The surface of the target that the binder covers is largely nonpolar, built from neighboring β-strands and the loops beside them, with a helix along one edge that adds positive charge. The target is a DUF2187 domain-containing protein, and the binder is a 72-residue helical miniprotein. Every structure and every binding effect described here was calculated, and none was measured in a laboratory.

Target sequence: MKIGKIEIKEGDKIRFMIGIRIFIGTIKQITEYNDVIVEDLLGNIIAFKPRNAKFIQLLTEEEWNRILERYNQNKK
Starting binder sequence: SEEIEAKIAKLKLTDEELEELFQILMSGSESEIKSFVRRVLRRNGLDPGSDIFKIAVKQLIQSKKIWNLVEN

Structure prediction before any mutation:
């Protein structure tokens, strides 16, 4: 699936903003109707349409690993 | 609720509000968060004295935590 110049697929790590809320997670599914299903760091399932999101960015494996490290350090 | 979250998802921010949002995500106090949310809600024709305010403030606090994970 393409969003502007970015191609996304299942398994990709993604950051996006809807309204004033920022999300990060793993793409679990892209539906026939172009809904993108994301699982966040807490296991919550978030569905969005790309046209409703801003600042969509794919995260590299290195970026994702740094986020996981910070998340695990900040769990308390 | 789902209806309230949908309204928050559709909020429009001016360029100035967007710049202020990023400053708040980096270092904003709870007071600054609340002040910002009230102004954005009023400009979007929404009542800052209703449940939408509490939910939007909670969302922005959560976004600040997530932003810190990404930016650092």
């Amino acid at each position: 699936m393409k969003i502007g110049k970015i191609e996304i697929k299942e398994g990709d790590k993604i950051r996006f903003m809807i309204g004033i809320r920022i999300f990060i997670g793993t793409i679990k599914q892209i539906t026939e109707y172009n809904d993108v299903i994301v699982e966040d760091l807490l296991g919550n399932i978030i569905a969005f349409k790309p046209r409703n999101a801003k600042f969509i960015q794919l995260l590299t494996e290195e970026e994702w690993n740094r986020i996981l490290e910070r998340y695990n350090q900040n769990k308390k | 609720s789902e209806e309230i979250e949908a309204k928050i998802a559709k909020l429009k921010l001016t360029d100035e509000e967007l710049e202020e949002l990023f400053q708040i995500l980096m270092s904003g106090s709870e007071s600054e968060i609340k002040s910002f949310v009230r102004r954005v809600l009023r400009r979007n024709g929404l009542d800052p004295g209703s449940d939408i305010f509490k939910i939007a403030v909670k969302q922005l606090i959560q976004s600040k935590k997530i932003w810190n994970l990404v930016e650092n």

On the target, the center of the site is formed by Met17, Ile18, Ile20, Ile22 and Ile24, with Phe55 close by. Arg15 and Arg21 bring charge to the strands, and Arg66, Ile67, Arg70 and Tyr71 line the helical edge. In the starting model, the binder met this surface mainly with helices 2 and 4. From helix 2, Leu18 and Phe22 packed against target Phe55, Leu21 against Met17, and Leu25 against Ile22. From helix 4, Ile66 and Trp67 covered the isoleucines, while the side chain of Ser63 hydrogen-bonded to the backbone of Ile20 and Ile22. Helix 1 added Ile8, which lay against Ile20, and Ala9, whose backbone paired with that of Gly19. Each design below was compared with the working design, meaning the best one so far.

Design 1: isoleucine 61 to arginine

The first design carried one swap on binder helix 4, isoleucine 61 to arginine. It was computed to be favorable, and it became the working design. Neither side chain had a steady contact with the target, so the contacts do not explain the gain. Arginine is charged and isoleucine is not, and a position away from the interface probably has little need of a greasy side chain.

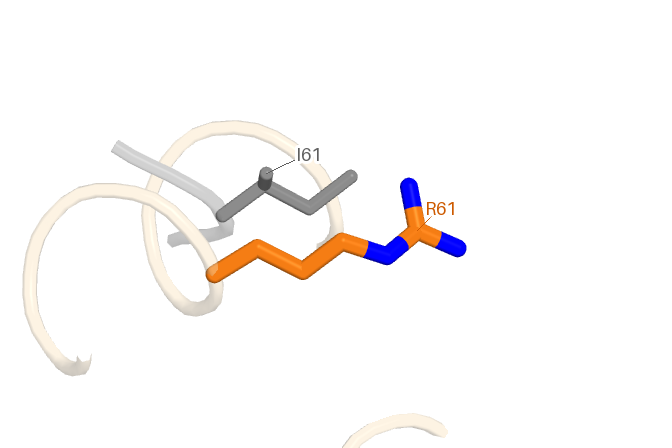
Isoleucine 61 to arginine on the binder, with no target residue close enough to be drawn. The close-ups each come from a single predicted structure, whose polar contacts are dashed; the text follows the consensus of the predictions, so the two can differ.

Design 2: isoleucine 8 to phenylalanine, glutamate 71 to aspartate

Two swaps came together: isoleucine 8 to phenylalanine on helix 1, and glutamate 71 to aspartate in the loop after helix 4. The pair was predicted to be very harmful, and the working design stayed as it was. Before the change, Ile8 packed against target Ile20, and Glu71 formed a salt bridge with target Arg15. The new model was too uncertain for its contacts to be read. Phenylalanine is bulkier than isoleucine and aspartate is shorter than glutamate, so either swap could have upset its contact, and the pair cannot show which one did.

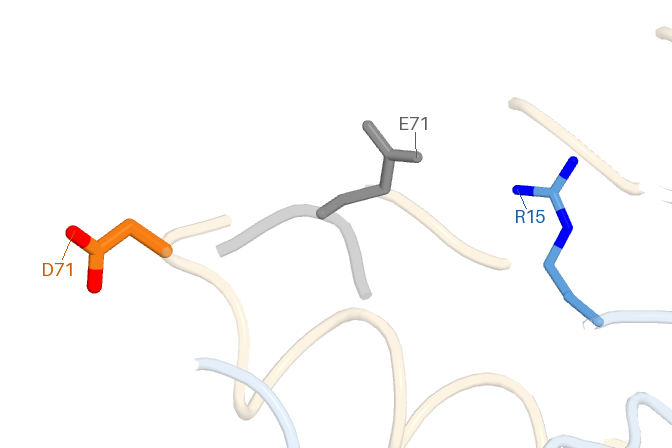
Glutamate 71 to aspartate, laid onto the earlier design's pose, with target Arg15.

Design 3: leucine 18 to arginine, alanine 56 to leucine

This design joined leucine 18 to arginine on helix 2 with alanine 56 to leucine on helix 4. The modelled interface deteriorated badly, and the swaps were dropped. Leu18 had packed against target Phe55, while Ala56 had only grazed Ile20. No reliable placement emerged for the new side chains. A likely reason is that arginine put a charge where a nonpolar side chain had met an aromatic ring, though the larger residue at 56 may have contributed.

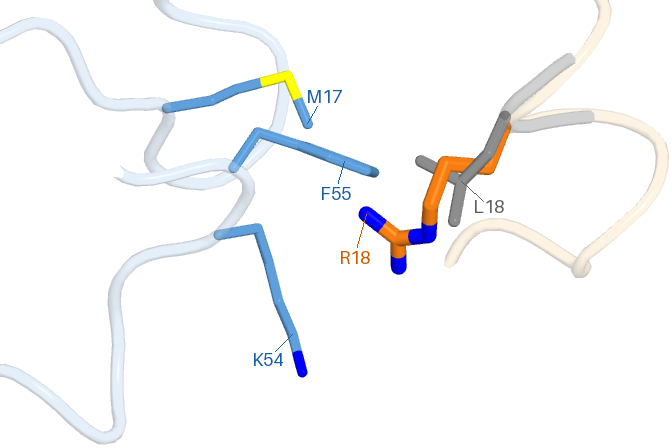
Leucine 18 to arginine, with target Met17, Lys54 and Phe55.

Design 4: leucine 18 to alanine

Here leucine 18 was changed again, this time to alanine and with no second swap. The change was predicted to destabilize the complex, plainly but less severely than the previous pair, so leucine was kept. Ala18 still touched target Phe55. Elsewhere, binder Leu13 lost its packing on Ile20 while Gln59 gained some there. Alanine is nonpolar but small, so it probably covered less of the aromatic ring than leucine did.

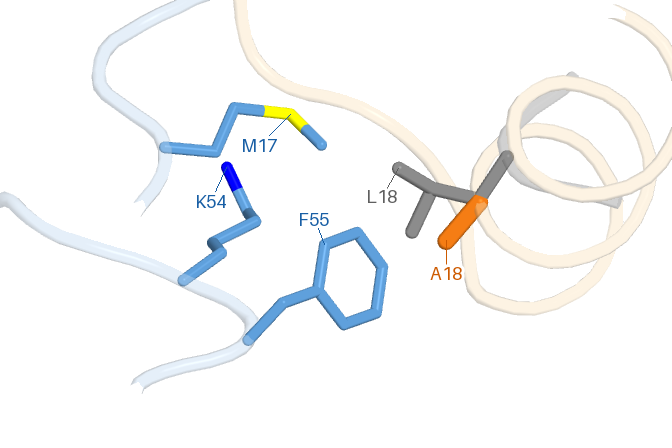
Leucine 18 to alanine, with target Met17, Lys54 and Phe55.

Design 5: isoleucine 55 to valine

Isoleucine 55, on helix 4, was changed to valine. The swap was predicted to be harmless, with no real difference in either direction, and the working design was left alone. Neither side chain had a steady contact with the target. The two residues are also much alike, both nonpolar and branched, so a neutral result is unsurprising.

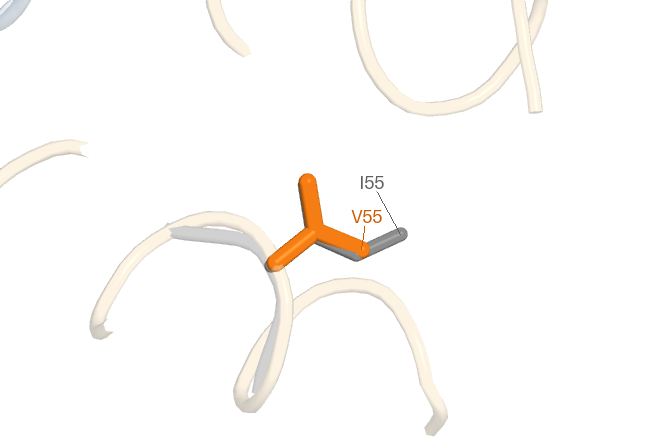
Isoleucine 55 to valine, with no target residue close enough to be drawn.

Design 6: valine 40 to leucine, arginine 42 to isoleucine

Two helix 3 residues changed at once, valine 40 to leucine and arginine 42 to isoleucine. The modelled interface improved, and both swaps were carried forward. Neither original residue had touched the target steadily. Afterward Leu40 made slight contact with target Ile20, Ile42 still made none, and binder Gln59 gained packing on Ile20. The longer leucine may have helped by reaching that isoleucine, but the contact is faint, and the share of each swap is unknown.

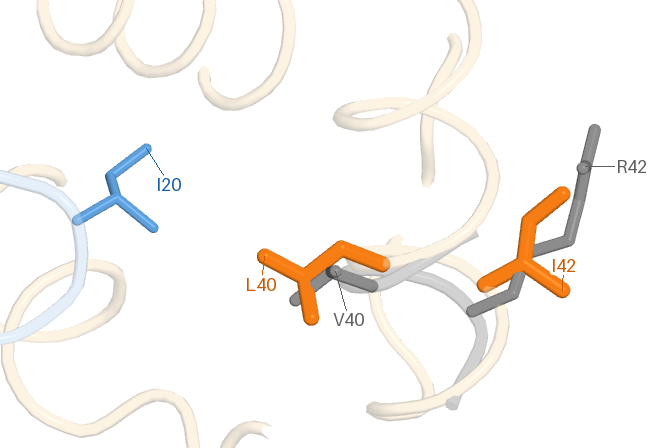
Valine 40 to leucine and arginine 42 to isoleucine, with target Ile20.

Design 7: serine 63 to leucine, isoleucine 66 to phenylalanine

Serine 63 to leucine and isoleucine 66 to phenylalanine were introduced together on helix 4. The combination was computed to be strongly unfavorable, and neither swap was kept. In the working design, the Ser63 side chain hydrogen-bonded to the backbone of target Ile20 and Ile22 and also packed on Ile22, while Ile66 packed on Ile22 and Ile24. The new contacts could not be modelled with confidence. Leucine cannot form the hydrogen bonds that serine made, which probably cost something, but the larger ring at 66 may be equally to blame.

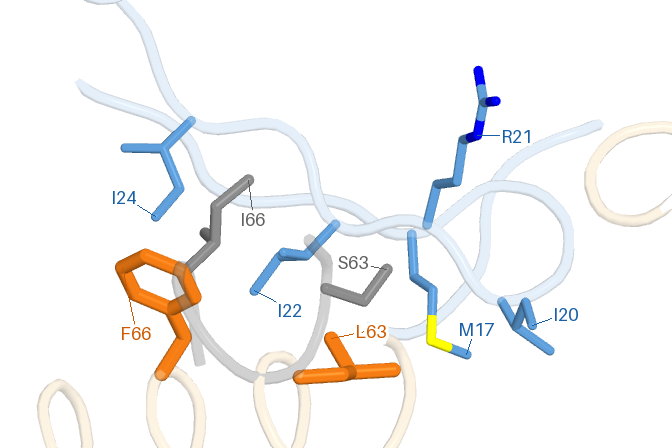
Serine 63 to leucine and isoleucine 66 to phenylalanine, with target Met17, Ile20, Arg21, Ile22 and Ile24.

Design 8: valine 70 to serine

Near the end of helix 4, valine 70 was changed to serine. The swap was predicted to be helpful, and serine entered the working design. Val70 had packed against target Arg15 and Ile67. Ser70 kept both contacts and added a hydrogen bond to Arg15. The likely reason is polarity: serine can bond with the charged arginine, and valine's side chain cannot.

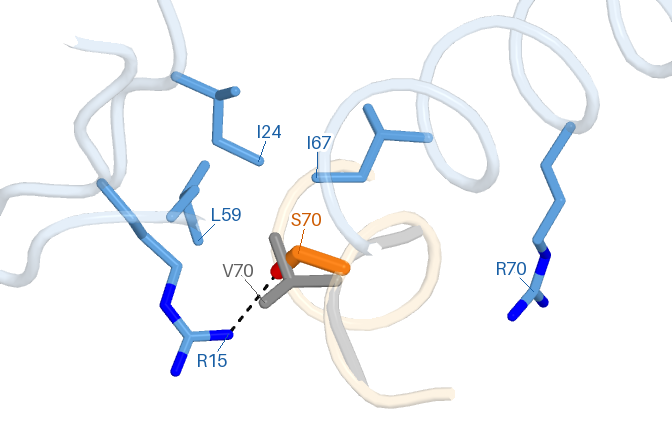
Valine 70 to serine, with target Arg15, Ile24, Leu59, Ile67 and Arg70.

Design 9: isoleucine 8 to lysine, leucine 60 to alanine

This design paired isoleucine 8 to lysine on helix 1 with leucine 60 to alanine on helix 4. Together they were predicted to be harmful, and the working design did not change. Lys8 lost the packing that Ile8 had made on target Ile20, whereas residue 60 grazed Ile20 both before and after. Binder Leu21 gained packing on Ile20 and Phe22 on Met17, without making up the deficit. A charged lysine is a poor partner for an isoleucine, which probably accounts for part of the loss, though the swap at 60 was not tested apart.

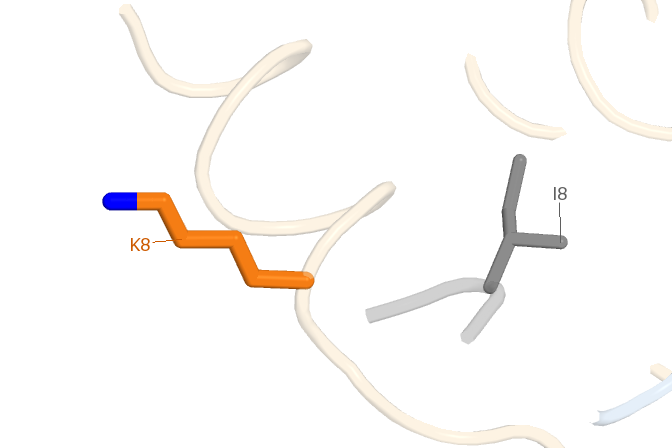
Isoleucine 8 to lysine, with the old binder laid onto the new pose and no target residue close enough to be drawn.

Design 10: alanine 9 to arginine, leucine 21 to isoleucine

Alanine 9 to arginine on helix 1 came with leucine 21 to isoleucine on helix 2. The pair was computed to be neither favorable nor unfavorable, so the existing residues stayed. The backbone pairing between Ala9 and target Gly19 disappeared, but Arg9 packed on Ile18 instead. Ile21 held the contact with Met17 that Leu21 had made, and binder Asn72 gained a hydrogen bond to Arg66. The losses and gains may have offset each other, and isoleucine is close to leucine in size and polarity.

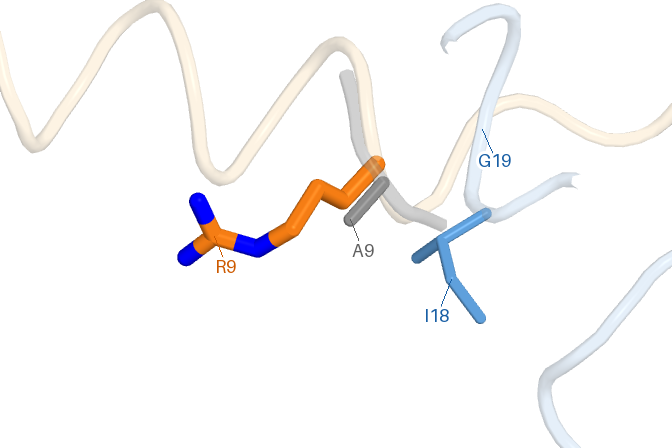
Alanine 9 to arginine, with target Ile18 and Gly19.

Design 11: glutamine 59 to tyrosine, isoleucine 66 to glutamate

On helix 4, glutamine 59 became tyrosine and isoleucine 66 became glutamate. The two swaps were predicted to destabilize the complex severely, and both were set aside. Tyr59 kept the packing on target Arg21 but lost that on Ile20. Glu66 still touched Ile22 but no longer Ile24, and binder Leu25 lost its own contact with Ile22. A negative charge among isoleucines is the likelier cause, although the tyrosine cannot be cleared.

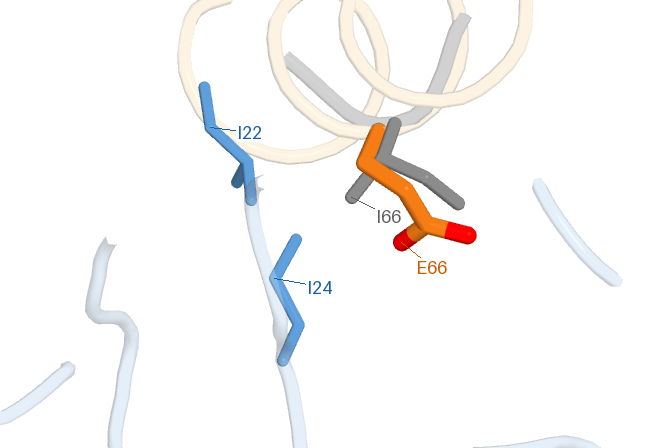
Isoleucine 66 to glutamate, with target Ile22 and Ile24.

Design 12: leucine 60 to tryptophan

Leucine 60, on helix 4, was changed to tryptophan with nothing else altered. The modelled interface deteriorated sharply, and leucine was retained. Leu60 had made only slight contact with target Ile20, and Trp60 made no steady contact at all. The neighboring Gln59 also lost its packing on Ile20. Tryptophan is much larger than leucine, and its bulk was probably hard to accommodate here, but so few lost contacts do not fully explain so large a drop.

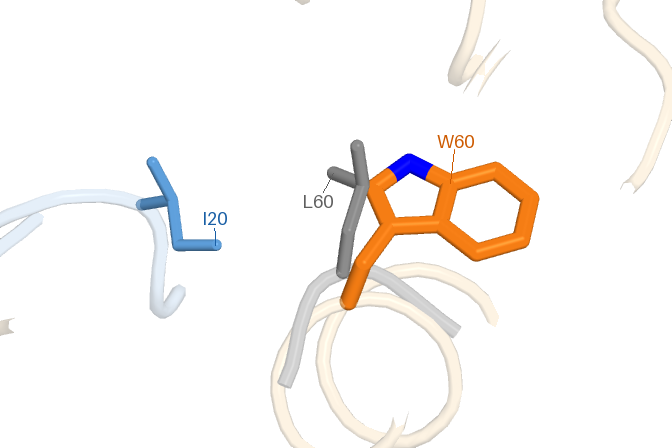
Leucine 60 to tryptophan, with target Ile20.

Design 13: leucine 21 to phenylalanine, asparagine 68 to glutamine

Leucine 21 to phenylalanine on helix 2 was combined with asparagine 68 to glutamine on helix 4. The pair was predicted to stabilize the complex, and both swaps joined the working design. Leu21 had packed on target Met17 alone, while Phe21 reached Met17, Ile20 and Ile22. Residue 68 kept its backbone hydrogen bond to Arg70. Binder Asn72 gained a hydrogen bond to Arg66, and Glu71 lost its salt bridge with Arg15. The wider nonpolar contact of the aromatic ring is the probable reason, but the glutamine was not tested separately.

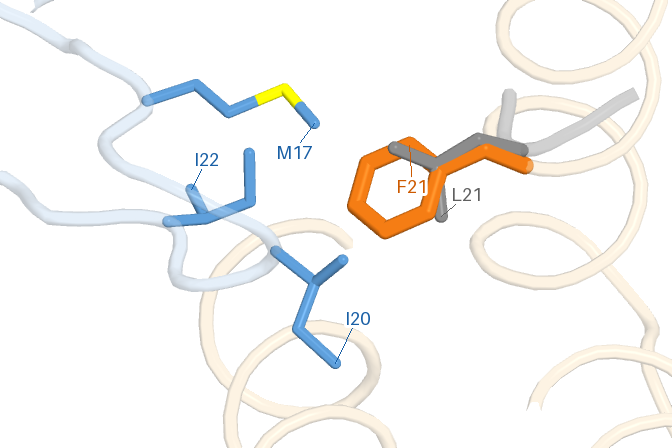
Leucine 21 to phenylalanine, with target Met17, Ile20 and Ile22.

Design 14: phenylalanine 21 to asparagine

The same helix 2 position changed again, now from phenylalanine 21 to asparagine and on its own. This swap was computed to be very unfavorable, and phenylalanine stayed. Asn21 made only slight contact with target Met17 and Ile20 and none with Ile22. The Ala9 backbone pairing with Gly19 and the Gln59 packing on Ile20 were lost too, while Leu13 gained packing on Ile20 and Ser63 on Arg21. A small polar side chain probably cannot replace an aromatic ring against this nonpolar patch.

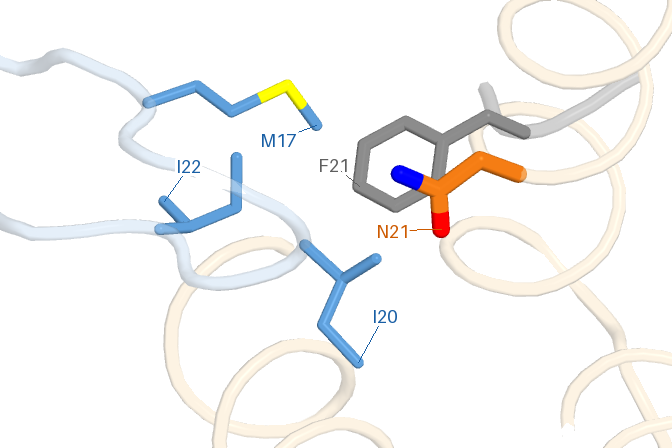
Phenylalanine 21 to asparagine, with target Met17, Ile20 and Ile22.

Design 15: serine 31 to alanine

On helix 3, serine 31 was changed to alanine. The predicted effect was negligible, so serine remained. Neither residue had a steady contact with the target. The model did lose the backbone pairing between binder Ala9 and target Gly19, yet the outcome barely moved, which suggests that this one bond is not decisive.

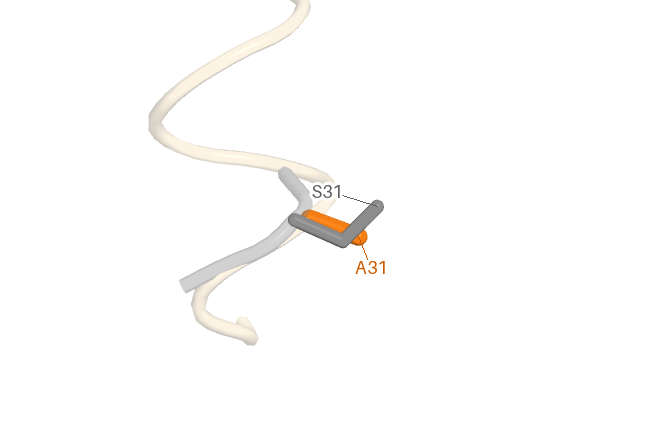
Serine 31 to alanine, with no target residue close enough to be drawn.

Design 16: glutamate 19 to alanine, aspartate 51 to alanine

Two acidic residues were replaced together: glutamate 19 to alanine on helix 2 and aspartate 51 to alanine on helix 4. The swaps were predicted to be harmless as a pair, and the working design was unchanged. None of the four side chains had a steady contact with the target. Removing two negative charges away from the interface apparently mattered little.

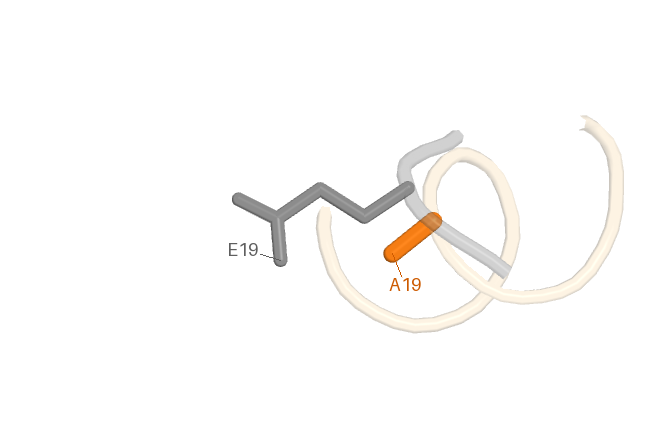
Glutamate 19 to alanine, with no target residue close enough to be drawn.

Design 17: alanine 9 to tyrosine, leucine 69 to glutamine

Alanine 9 to tyrosine on helix 1 was joined with leucine 69 to glutamine on helix 4. The combination was predicted to be harmful, and neither swap was adopted. Tyr9 packed on target Ile18 and Asn52 and hydrogen-bonded to Asn52, but the backbone pairing with Gly19 was gone. Gln69 kept the backbone hydrogen bond to Arg70 yet lost the packing on Arg70 and Tyr71 that Leu69 had provided. Binder Glu71 regained its salt bridge with Arg15. The lost leucine packing may have outweighed the new contacts, though the two swaps were not separated.

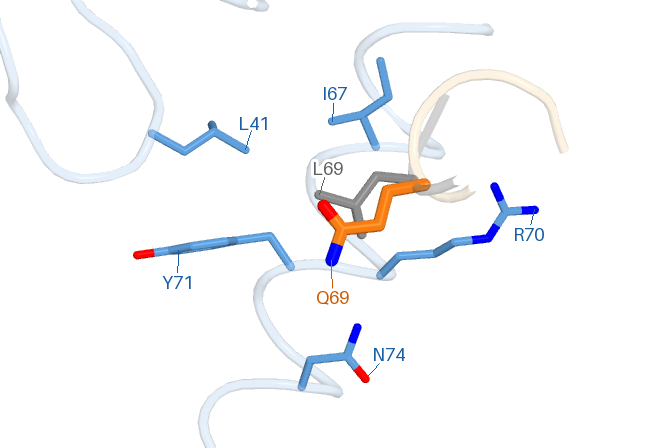
Leucine 69 to glutamine, with target Leu41, Ile67, Arg70, Tyr71 and Asn74.

The overall best

The best design overall was the one that emerged from design 13. It differs from the start by six swaps: leucine 21 to phenylalanine, valine 40 to leucine, arginine 42 to isoleucine, isoleucine 61 to arginine, asparagine 68 to glutamine and valine 70 to serine. It was predicted to bind far better than the starting design, through an interface modelled with confidence.

Final binder sequence: SEEIEAKIAKLKLTDEELEEFFQILMSGSESEIKSFVRRLLIRNGLDPGSDIFKIAVKQLRQSKKIWQLSEN

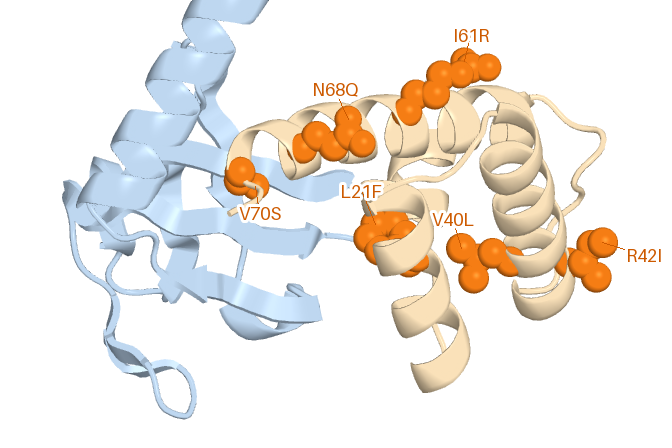
The whole final complex, with the target in pale blue, the binder in pale orange and the side chains that differ from the start as orange spheres.

What this target wants from a binder

The predictions favor a nonpolar core supplied by helices 2 and 4. Position 21 is best filled by a large aromatic residue that spans target Met17, Ile20 and Ile22. Asparagine there was very harmful by itself, while the gain from phenylalanine over leucine was seen only alongside a second swap. Position 18 favors leucine, since alanine alone was worse, and arginine fared very badly in a pair. Position 66 favors isoleucine against Ile22 and Ile24. Phenylalanine and glutamate both accompanied large losses there, each with a partner swap. Isoleucine at 8 and leucine at 69 also look worth keeping, with the same reservation.

Polar side chains are favored where they have a polar partner. Serine 70 meets Arg15, and serine 63 bonds to the backbone of Ile20 and Ile22, although its replacement was tested only in a pair. Position 9 gave mixed results, neutral with arginine and worse with tyrosine, each in company.

What to avoid, on these predictions, is charge or small polar groups against the isoleucines, and excess bulk at position 60, where tryptophan alone was very harmful. Positions away from the target, such as 31 and 55, tolerated modest swaps, but the gain from arginine at 61 shows that distant residues can still matter for reasons the contacts do not reveal.